The surface that this nanobody covers on the bacterial UPF0102 protein GTO29_16340 consists of a largely hydrophobic helix face and a neighboring strand, with its adjoining loop. All structures and binding outcomes described here come from computation, not measurement.

The target, possibly one domain of the protein, has the sequence: MASTRQIGELGERIAEAFLKIKGYQLVKRNYRYAGREIDLLVKKGCILVAVEVKLRRGSRFGAAAEAVDARKLERIRTALQGLLSAACKALTPRIDLVVVDFAEDEREMLVTHIEGVS

The starting nanobody has the sequence: EVQLVESGGGLVQPGGSLRLSCAASGYTSNLWFMGWYRQAPGKGREFVAAIRTDGITVYADSVKGRFTISRDNSKNTVYLQMNSLRAEDTAVYYCAAFFGPDTSRLYWGQGTQVTVSS

Predicted structure:
């Protein structure tokens, strides 16, 4: 039986594949720090990127991406700053949004990657 | 409008091999990469493999070393060579095509059944 978790995991796997094709290296899936979670942690060069993945279905297909909730952005930033404080090398932090839109008939999907949402 | 036609599915014994193909037709300008996802009964759809138009490939960990994705640039066709098949590879395999590098549209085929059984 498909669950909210299974649906979110599909979106995350699609986003991961998309980012890898764009040249990002996966660092960690579902990274947790101090009770906060980052869906995908990736890097490209010296840029360490926390990626928030949103899956949208049905009537929202193709709609403009909504802003990430400010409280969620703050939690992600705190987790990323904690990670950078422990890093041995200087890395530039960034937060990205990947929106995975799924058409109602599930035959079409749109992937939108927005760099630097905070 | 894009059409994706999968073929090559079937019944095979454990340890056997199958070769899937997927041809993209219609409006194929800006085709960026093609790939395969699969969905087993009662489970969510998961990524299998993708190949970008310049030949860069990405594989899911569960199939790496057993599956090989390739493409024929002249026909907008991708192939998935599946070797050392296991019962857990049983699924409907869906071809997927992504367009554009910035905002990608993803189209699915109708799927082809792969059954690995004694």
């Amino acid at each position: 039986m498909a669950s909210t978790r299974q649906i979110g995991e599909l979106g995350e796997r699609i986003a991961e594949a998309f980012l890898k094709i764009k040249g990002y290296q996966l660092v960690k899936r579902n990274y947790r720090y101090a009770g906060r979670e980052i869906d995908l942690l990736v890097k490209k060069g010296c840029i360490l990127v926390a990626v928030e993945v949103k899956l949208r279905r049905g009537s929202r297909f193709g709609a403009a991406a909504e802003a990430v909730d400010a409280r969620k952005l703050e939690r992600i930033r705190t987790a990323l700053q904690g990670l950078l404080s422990a890093a041995c090398k200087a890395l530039t932090p960034r937060i990205d949004l990947v929106v995975v839109d799924f058409a109602e008939d599930e035959r079409e999907m749109l992937v939108t990657h927005i760099e630097g949402v905070s | 409008e894009v059409q994706l036609v999968e073929s090559g599915g079937g019944l095979v014994q454990p340890g056997g091999s199958l070769r899937l193909s997927c041809a993209a037709s219609g409006y194929t300008s800006n085709l960026w990469f093609m790939g395969w996802y699969r969905q087993a009964p009662g489970k969510g759809r998961e990524f299998v493999a993708a190949i970008r138009t310049d030949g860069i490939t990405v594989y899911a960990d569960s199939v790496k070393g057993r599956f090989t994705i390739s493409r024929d640039n002249s026909k907008n066709t991708v192939y998935l060579q599946m070797n050392s098949l296991r019962a857990e590879d049983t699924a409907v395999y869906y071809c997927a095509a992504f367009f554009g590098p910035d905002t990608s549209r993803l189209y699915w085929g109708q799927g082809t059944q792969v059954t690995v059984s004694s």

Residues are numbered sequentially along each chain, not by an antibody convention. The target's helix presents L10, I14, A17, F18, K20, I21 and K22 to the binder's framework and CDR loops. The binder's S104, L106 and W108 form backbone hydrogen bonds with the target's V111, M109 and R107, respectively. Each mutant is compared with the parent, the best design up to that point, and edits always refer to binder residues.

The first mutant combines R52->W and I56->M in CDR2. R52 lies against the target's I21 and hydrogen-bonds to its backbone, while I56 makes no lasting contact. The predicted interaction suffers severely, and no reliable bound arrangement emerges. Tryptophan may be unable to reproduce arginine's reach to the backbone, although the two edits cannot be separated.

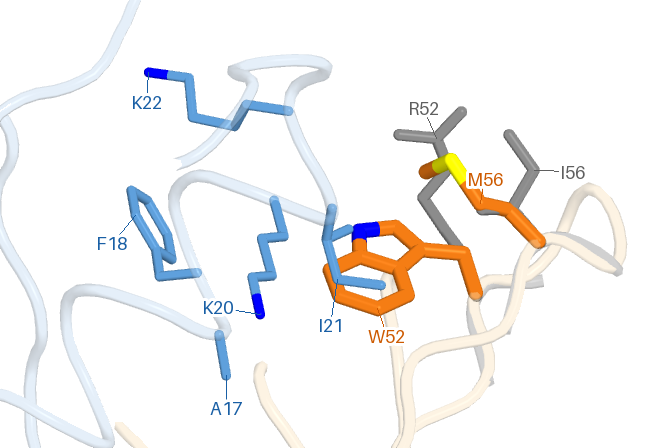
R52->W and I56->M overlaid on the parent's pose near target A17, F18, K20, I21 and K22, with old side chains gray, new ones orange and target residues blue. The close-ups each come from a single predicted structure, whose polar contacts are dashed; the text follows the consensus of the predictions, so the two can differ.

T103->E and L106->D are made together in CDR3. T103 only grazes target L110, V111 and T112, whereas L106 rests on M109. This mutant shows a large loss in predicted affinity and cannot be placed with confidence. A carboxylate at a hydrophobic contact is plausibly costly, since it must shed water, but either edit could contribute.

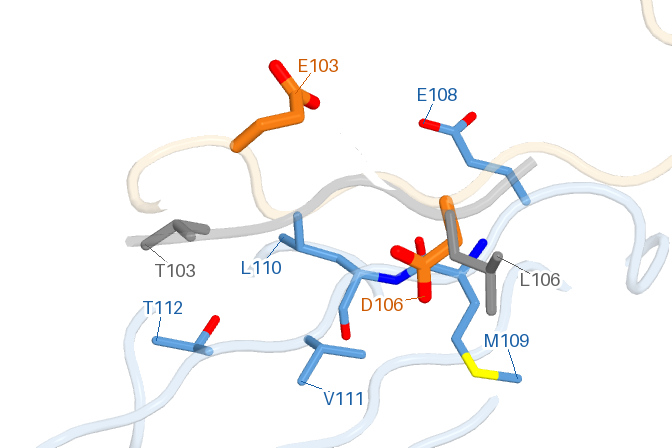
T103->E and L106->D overlaid on the parent's pose beside target residues E108 to T112.

R52->V alters only the arginine that touches target I21. In the model, this binder underperforms the parent, and its position on the target is uncertain. Valine is hydrophobic but short and has no side-chain donor, which suggests that arginine's length and hydrogen bond matter here.

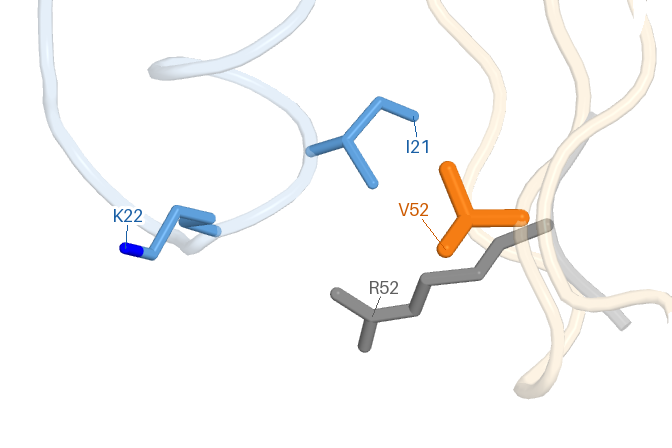
R52->V overlaid on the parent's pose near target I21 and K22.

P101->R replaces a CDR3 proline that has no persistent target contact. The edit helps predicted binding, and the mutant becomes the parent. R101 merely brushes target F18 and K22, but the contacts around it shift: binder F33 reaches F18, F98 trades target V111 for I14, and T103 hydrogen-bonds to target T112. The gain probably reflects release of proline's backbone constraint more than any arginine contact.

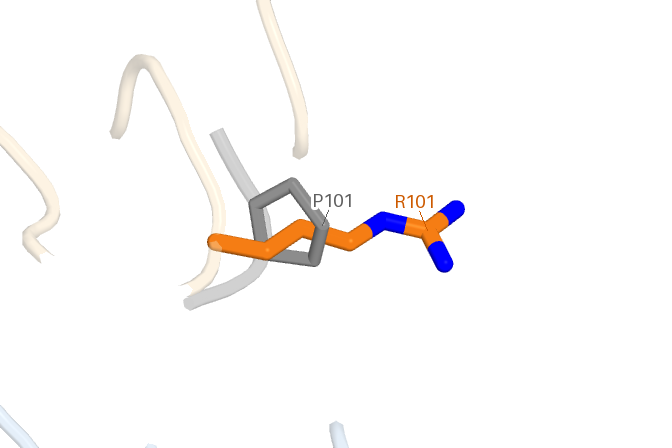
P101->R, with no target residue close enough to be drawn.

S104->L and L106->V change residues that pair with the target's strand. In the parent, S104 also touches target F18, and L106 touches I14 and M109. The modelled interaction suffers. The backbone bonds survive, but V106 does not reach I14, and binder W32 and F98 lose target I21 and F18, respectively. A larger residue at 104 or a beta-branched one at 106 may disturb the surrounding fit.

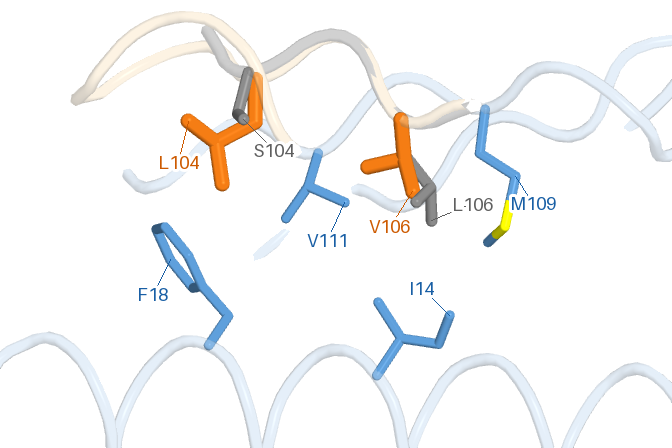
S104->L and L106->V with target I14, F18, M109 and V111.

L106->R substitutes the leucine lying against target I14 and M109. The result is a large drop in predicted affinity, with no dependable model of the complex. As with aspartate earlier, a charged group seems poorly suited to these nonpolar neighbors.

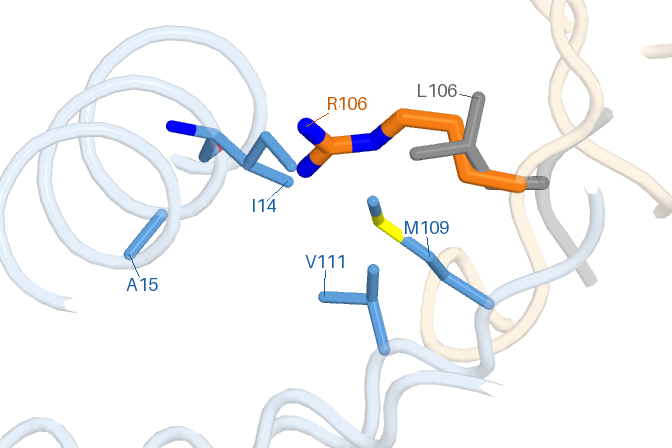
L106->R overlaid on the parent's pose near target I14, A15, M109 and V111.

F98->P removes a CDR3 aromatic ring that sits on target I14 and F18. The binder is predicted to fall short of the parent. P98 holds no stable contact, and although binder F47 and A50 gain target I21, Y37 loses I14, R45 loses L10, and T103 loses its bond to T112. Loss of the ring and proline's restricted backbone may both unsettle the fit along the helix.

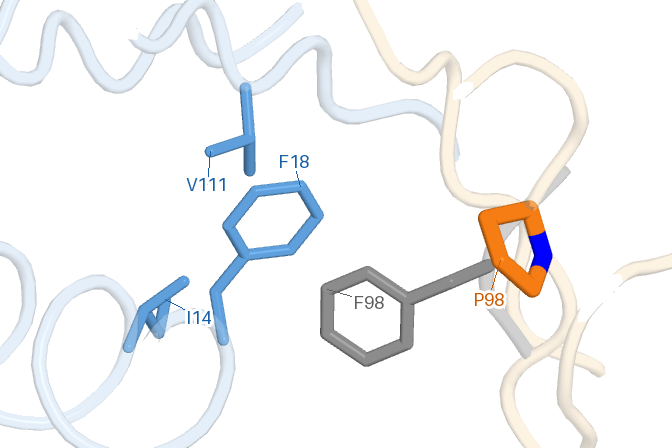
F98->P with target I14, F18 and V111.

F33->H in CDR1 is paired with L106->G. F33 covers target F18 and I21, and L106 contacts I14 and M109. Together the edits improve predicted binding, and both pass into the new parent. H33 keeps the same partners, and G106 retains the backbone bond to M109. Binder F98 moves from I14 to M109, A50 gains I21, and T103's bond to T112 disappears. Glycine may make room for the F98 ring, but neither edit can be credited alone.

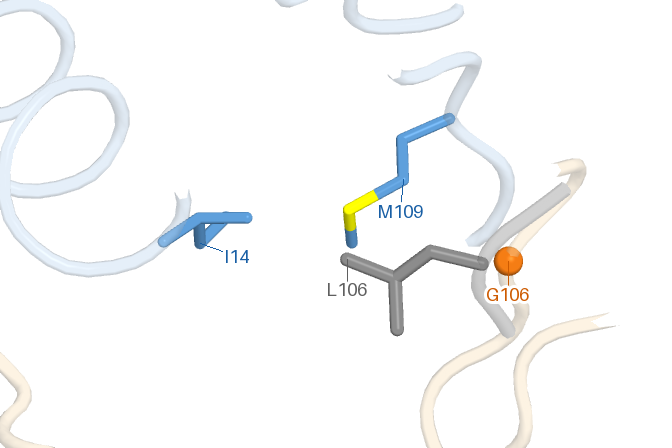
L106->G with target I14 and M109.

G106->F adds a ring where the parent has only its backbone bond to target M109. The computed interaction suffers. F106 keeps that bond and lies against M109, but binder F98 loses M109 and H33 loses target F18. The new ring apparently competes with F98, so a contact gained locally may cost better ones nearby.

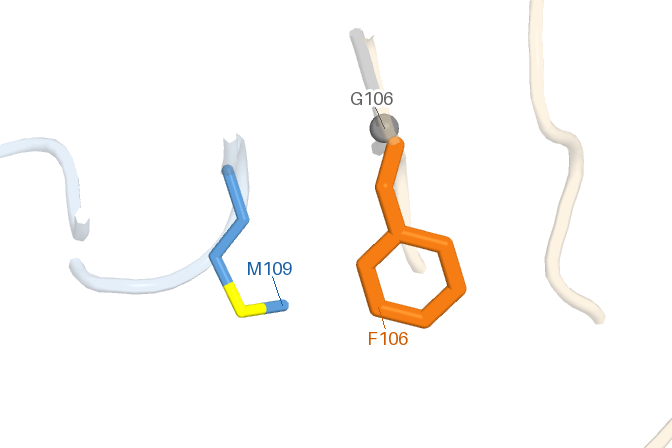
G106->F with target M109.

R105->E reverses the charge of a residue that forms a salt bridge with target E108 and leans on L110. Predicted affinity is essentially unchanged. E105 only skims target M109 and L110, while binder R101 gains a backbone hydrogen bond to target K22. The salt bridge seems to contribute little, perhaps because water competes for both charges.

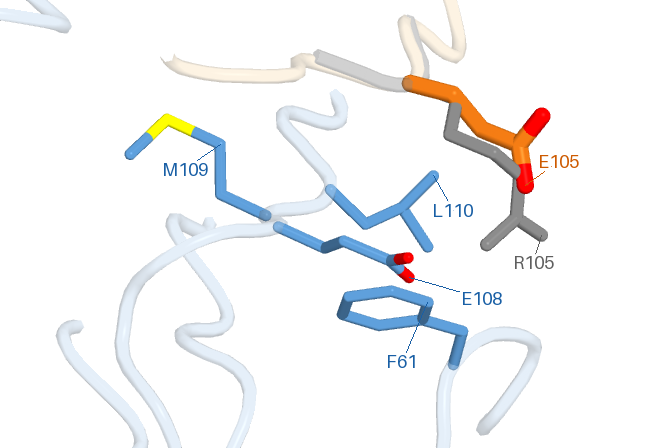
R105->E with target F61, E108, M109 and L110.

F98->Y and R105->Q alter the ring on target F18 and M109 and the arginine paired with E108. In the model, this binder performs like the parent. Y98 preserves the ring's contacts, whereas Q105 only lightly touches target F61, E108, M109 and L110. The site at 98 appears to accommodate a hydroxyl, and the salt bridge again looks dispensable.

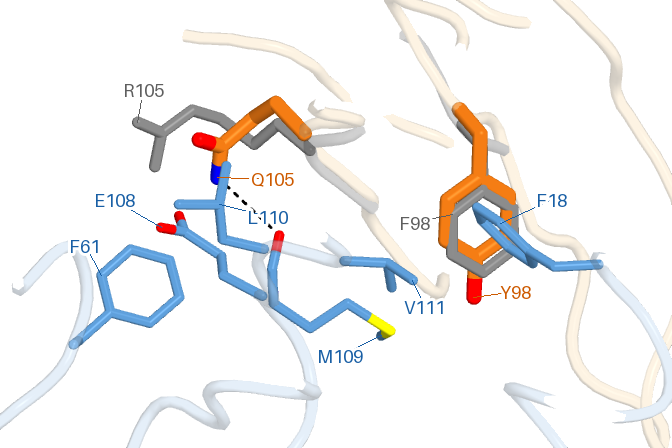
F98->Y and R105->Q with target F18, F61 and E108 to V111.

Y107->E replaces a tyrosine resting against target E108. The edit neither helps nor hurts predicted binding. E107 brings a like charge close to E108, and binder R105 loses its salt bridge, while Y37 gains target L10. Electrostatics along this part of the strand appear to carry little weight.

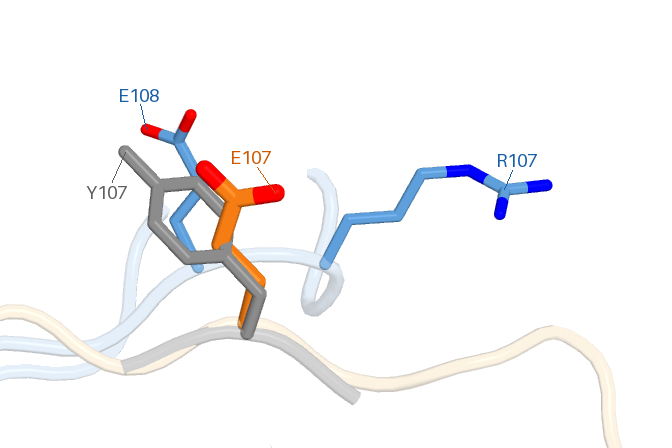
Y107->E with target R107 and E108.

V58->Y and S104->A act on separate regions: V58 touches target K20 and I21, and S104 touches F18 while pairing with V111. The predicted interaction is largely unaffected. Both new residues keep these contacts, and Y58 adds a hydrogen bond to the I21 backbone. That bond brings no evident net gain, possibly because it replaces one with water.

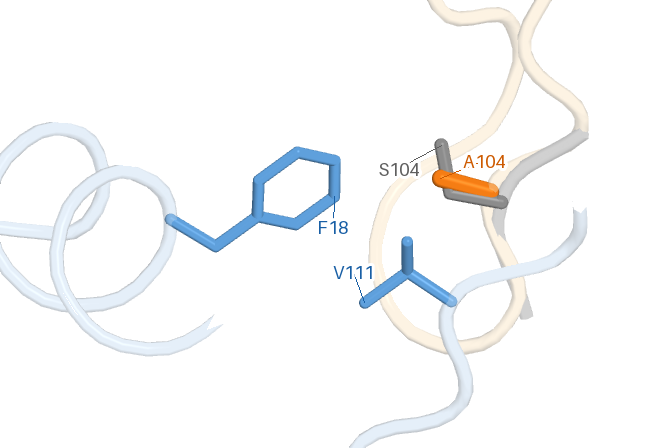
S104->A with target F18 and V111.

T103->H changes a residue that now lies against target L110. There is no appreciable change in computed affinity. H103 rests on target T112 instead, suggesting that one modest contact along the strand can substitute for another.

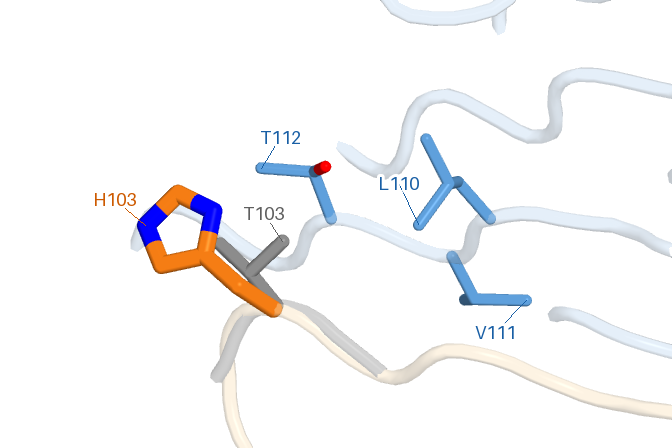
T103->H with target L110, V111 and T112.

G106->A adds a methyl group beside the backbone bond to target M109. The binder is predicted to match the parent. A106 keeps the bond and touches M109. Elsewhere, binder H33 loses target F18, Y59 gains a backbone hydrogen bond to K20, and D102 approaches the like-charged target E115. A methyl seems to fit where a phenyl ring crowds its neighbors.

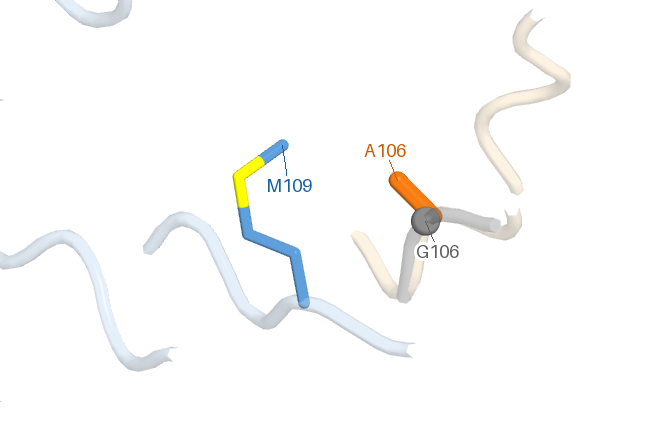
G106->A with target M109.

S104->A, now on its own, removes the hydroxyl from the serine that contacts target F18 and V111. It makes little difference to predicted binding. Alanine retains both the F18 contact and the backbone bond to V111, so the hydroxyl appears unnecessary.

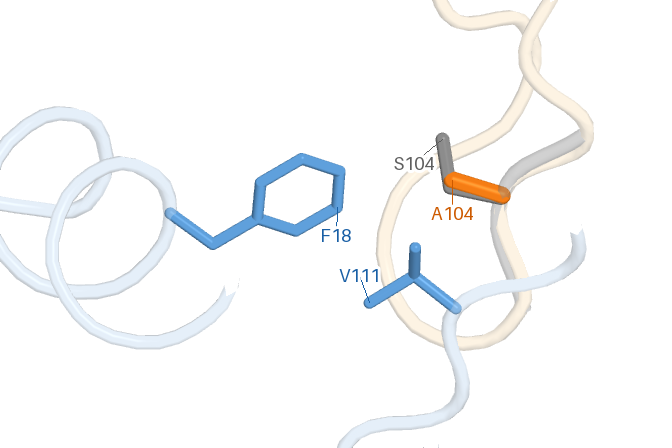
S104->A alone, with target F18 and V111.

R101->I replaces an arginine that lies against target K22 despite their shared positive charge. The modelled interaction is about the same. I101 scarcely reaches K22, so any relief of repulsion may be offset by lost contact, or both may be minor.

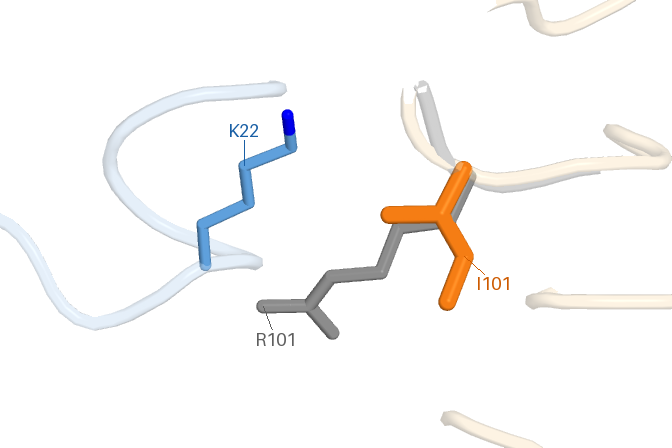
R101->I with target K22.

R101->A shortens the same side chain beside target K22. Predicted affinity again holds steady, and A101 makes a backbone hydrogen bond to K22. The similar behavior of arginine, isoleucine and alanine supports the inference that the earlier gain came from removing proline.

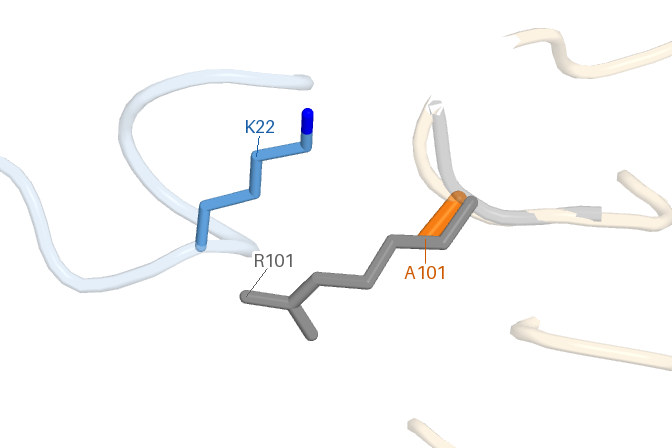
R101->A with target K22.

H33->F and Y107->T change the histidine on target F18 and I21 and the tyrosine on E108. This binder underperforms the parent in the model. F33 keeps the histidine's partners, but binder F98 loses F18. Binder T107 and W108 form hydrogen bonds to the backbones of target R107 and E106, respectively. The tolerance of glutamate at 107 hints that position 33 is responsible, although threonine could have its own cost.

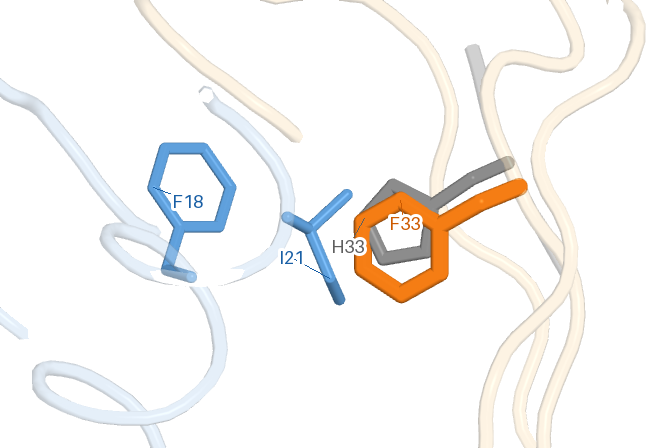
H33->F with target F18 and I21.

The best design overall therefore carries F33->H, P101->R and L106->G. It is predicted to bind far better than the starting nanobody, with moderate confidence in the modelled interface.

Its sequence is: EVQLVESGGGLVQPGGSLRLSCAASGYTSNLWHMGWYRQAPGKGREFVAAIRTDGITVYADSVKGRFTISRDNSKNTVYLQMNSLRAEDTAVYYCAAFFGRDTSRGYWGQGTQVTVSS

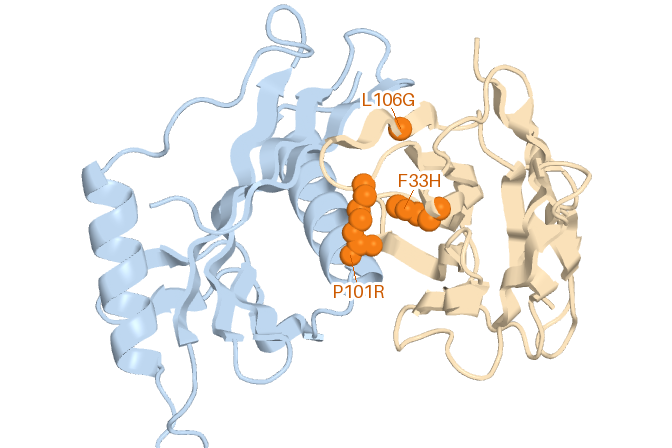
The final complex, with the target pale blue, the binder pale orange and side chains that differ from the start shown as orange spheres.

The predictions favor a binder that covers the hydrophobic helix while pairing its backbone with the adjacent strand. Around target F18, I21 and M109, they favor an aromatic ring at binder position 98, arginine at 52 to reach the I21 backbone, and, more tentatively, histidine at 33. Binder W32, F47 and W108 also contribute hydrophobic contacts, although their importance is untested. Where CDR3 bonds to target V111 and M109, small side chains are preferred: serine or alanine at 104, and glycine or alanine at 106. Positions 103, 105 and 107 tolerate varied polar residues, and the salt bridge to target E108 appears optional. The changes to avoid are charge or a large ring at 106, loss of arginine at 52, and proline at 98 or 101.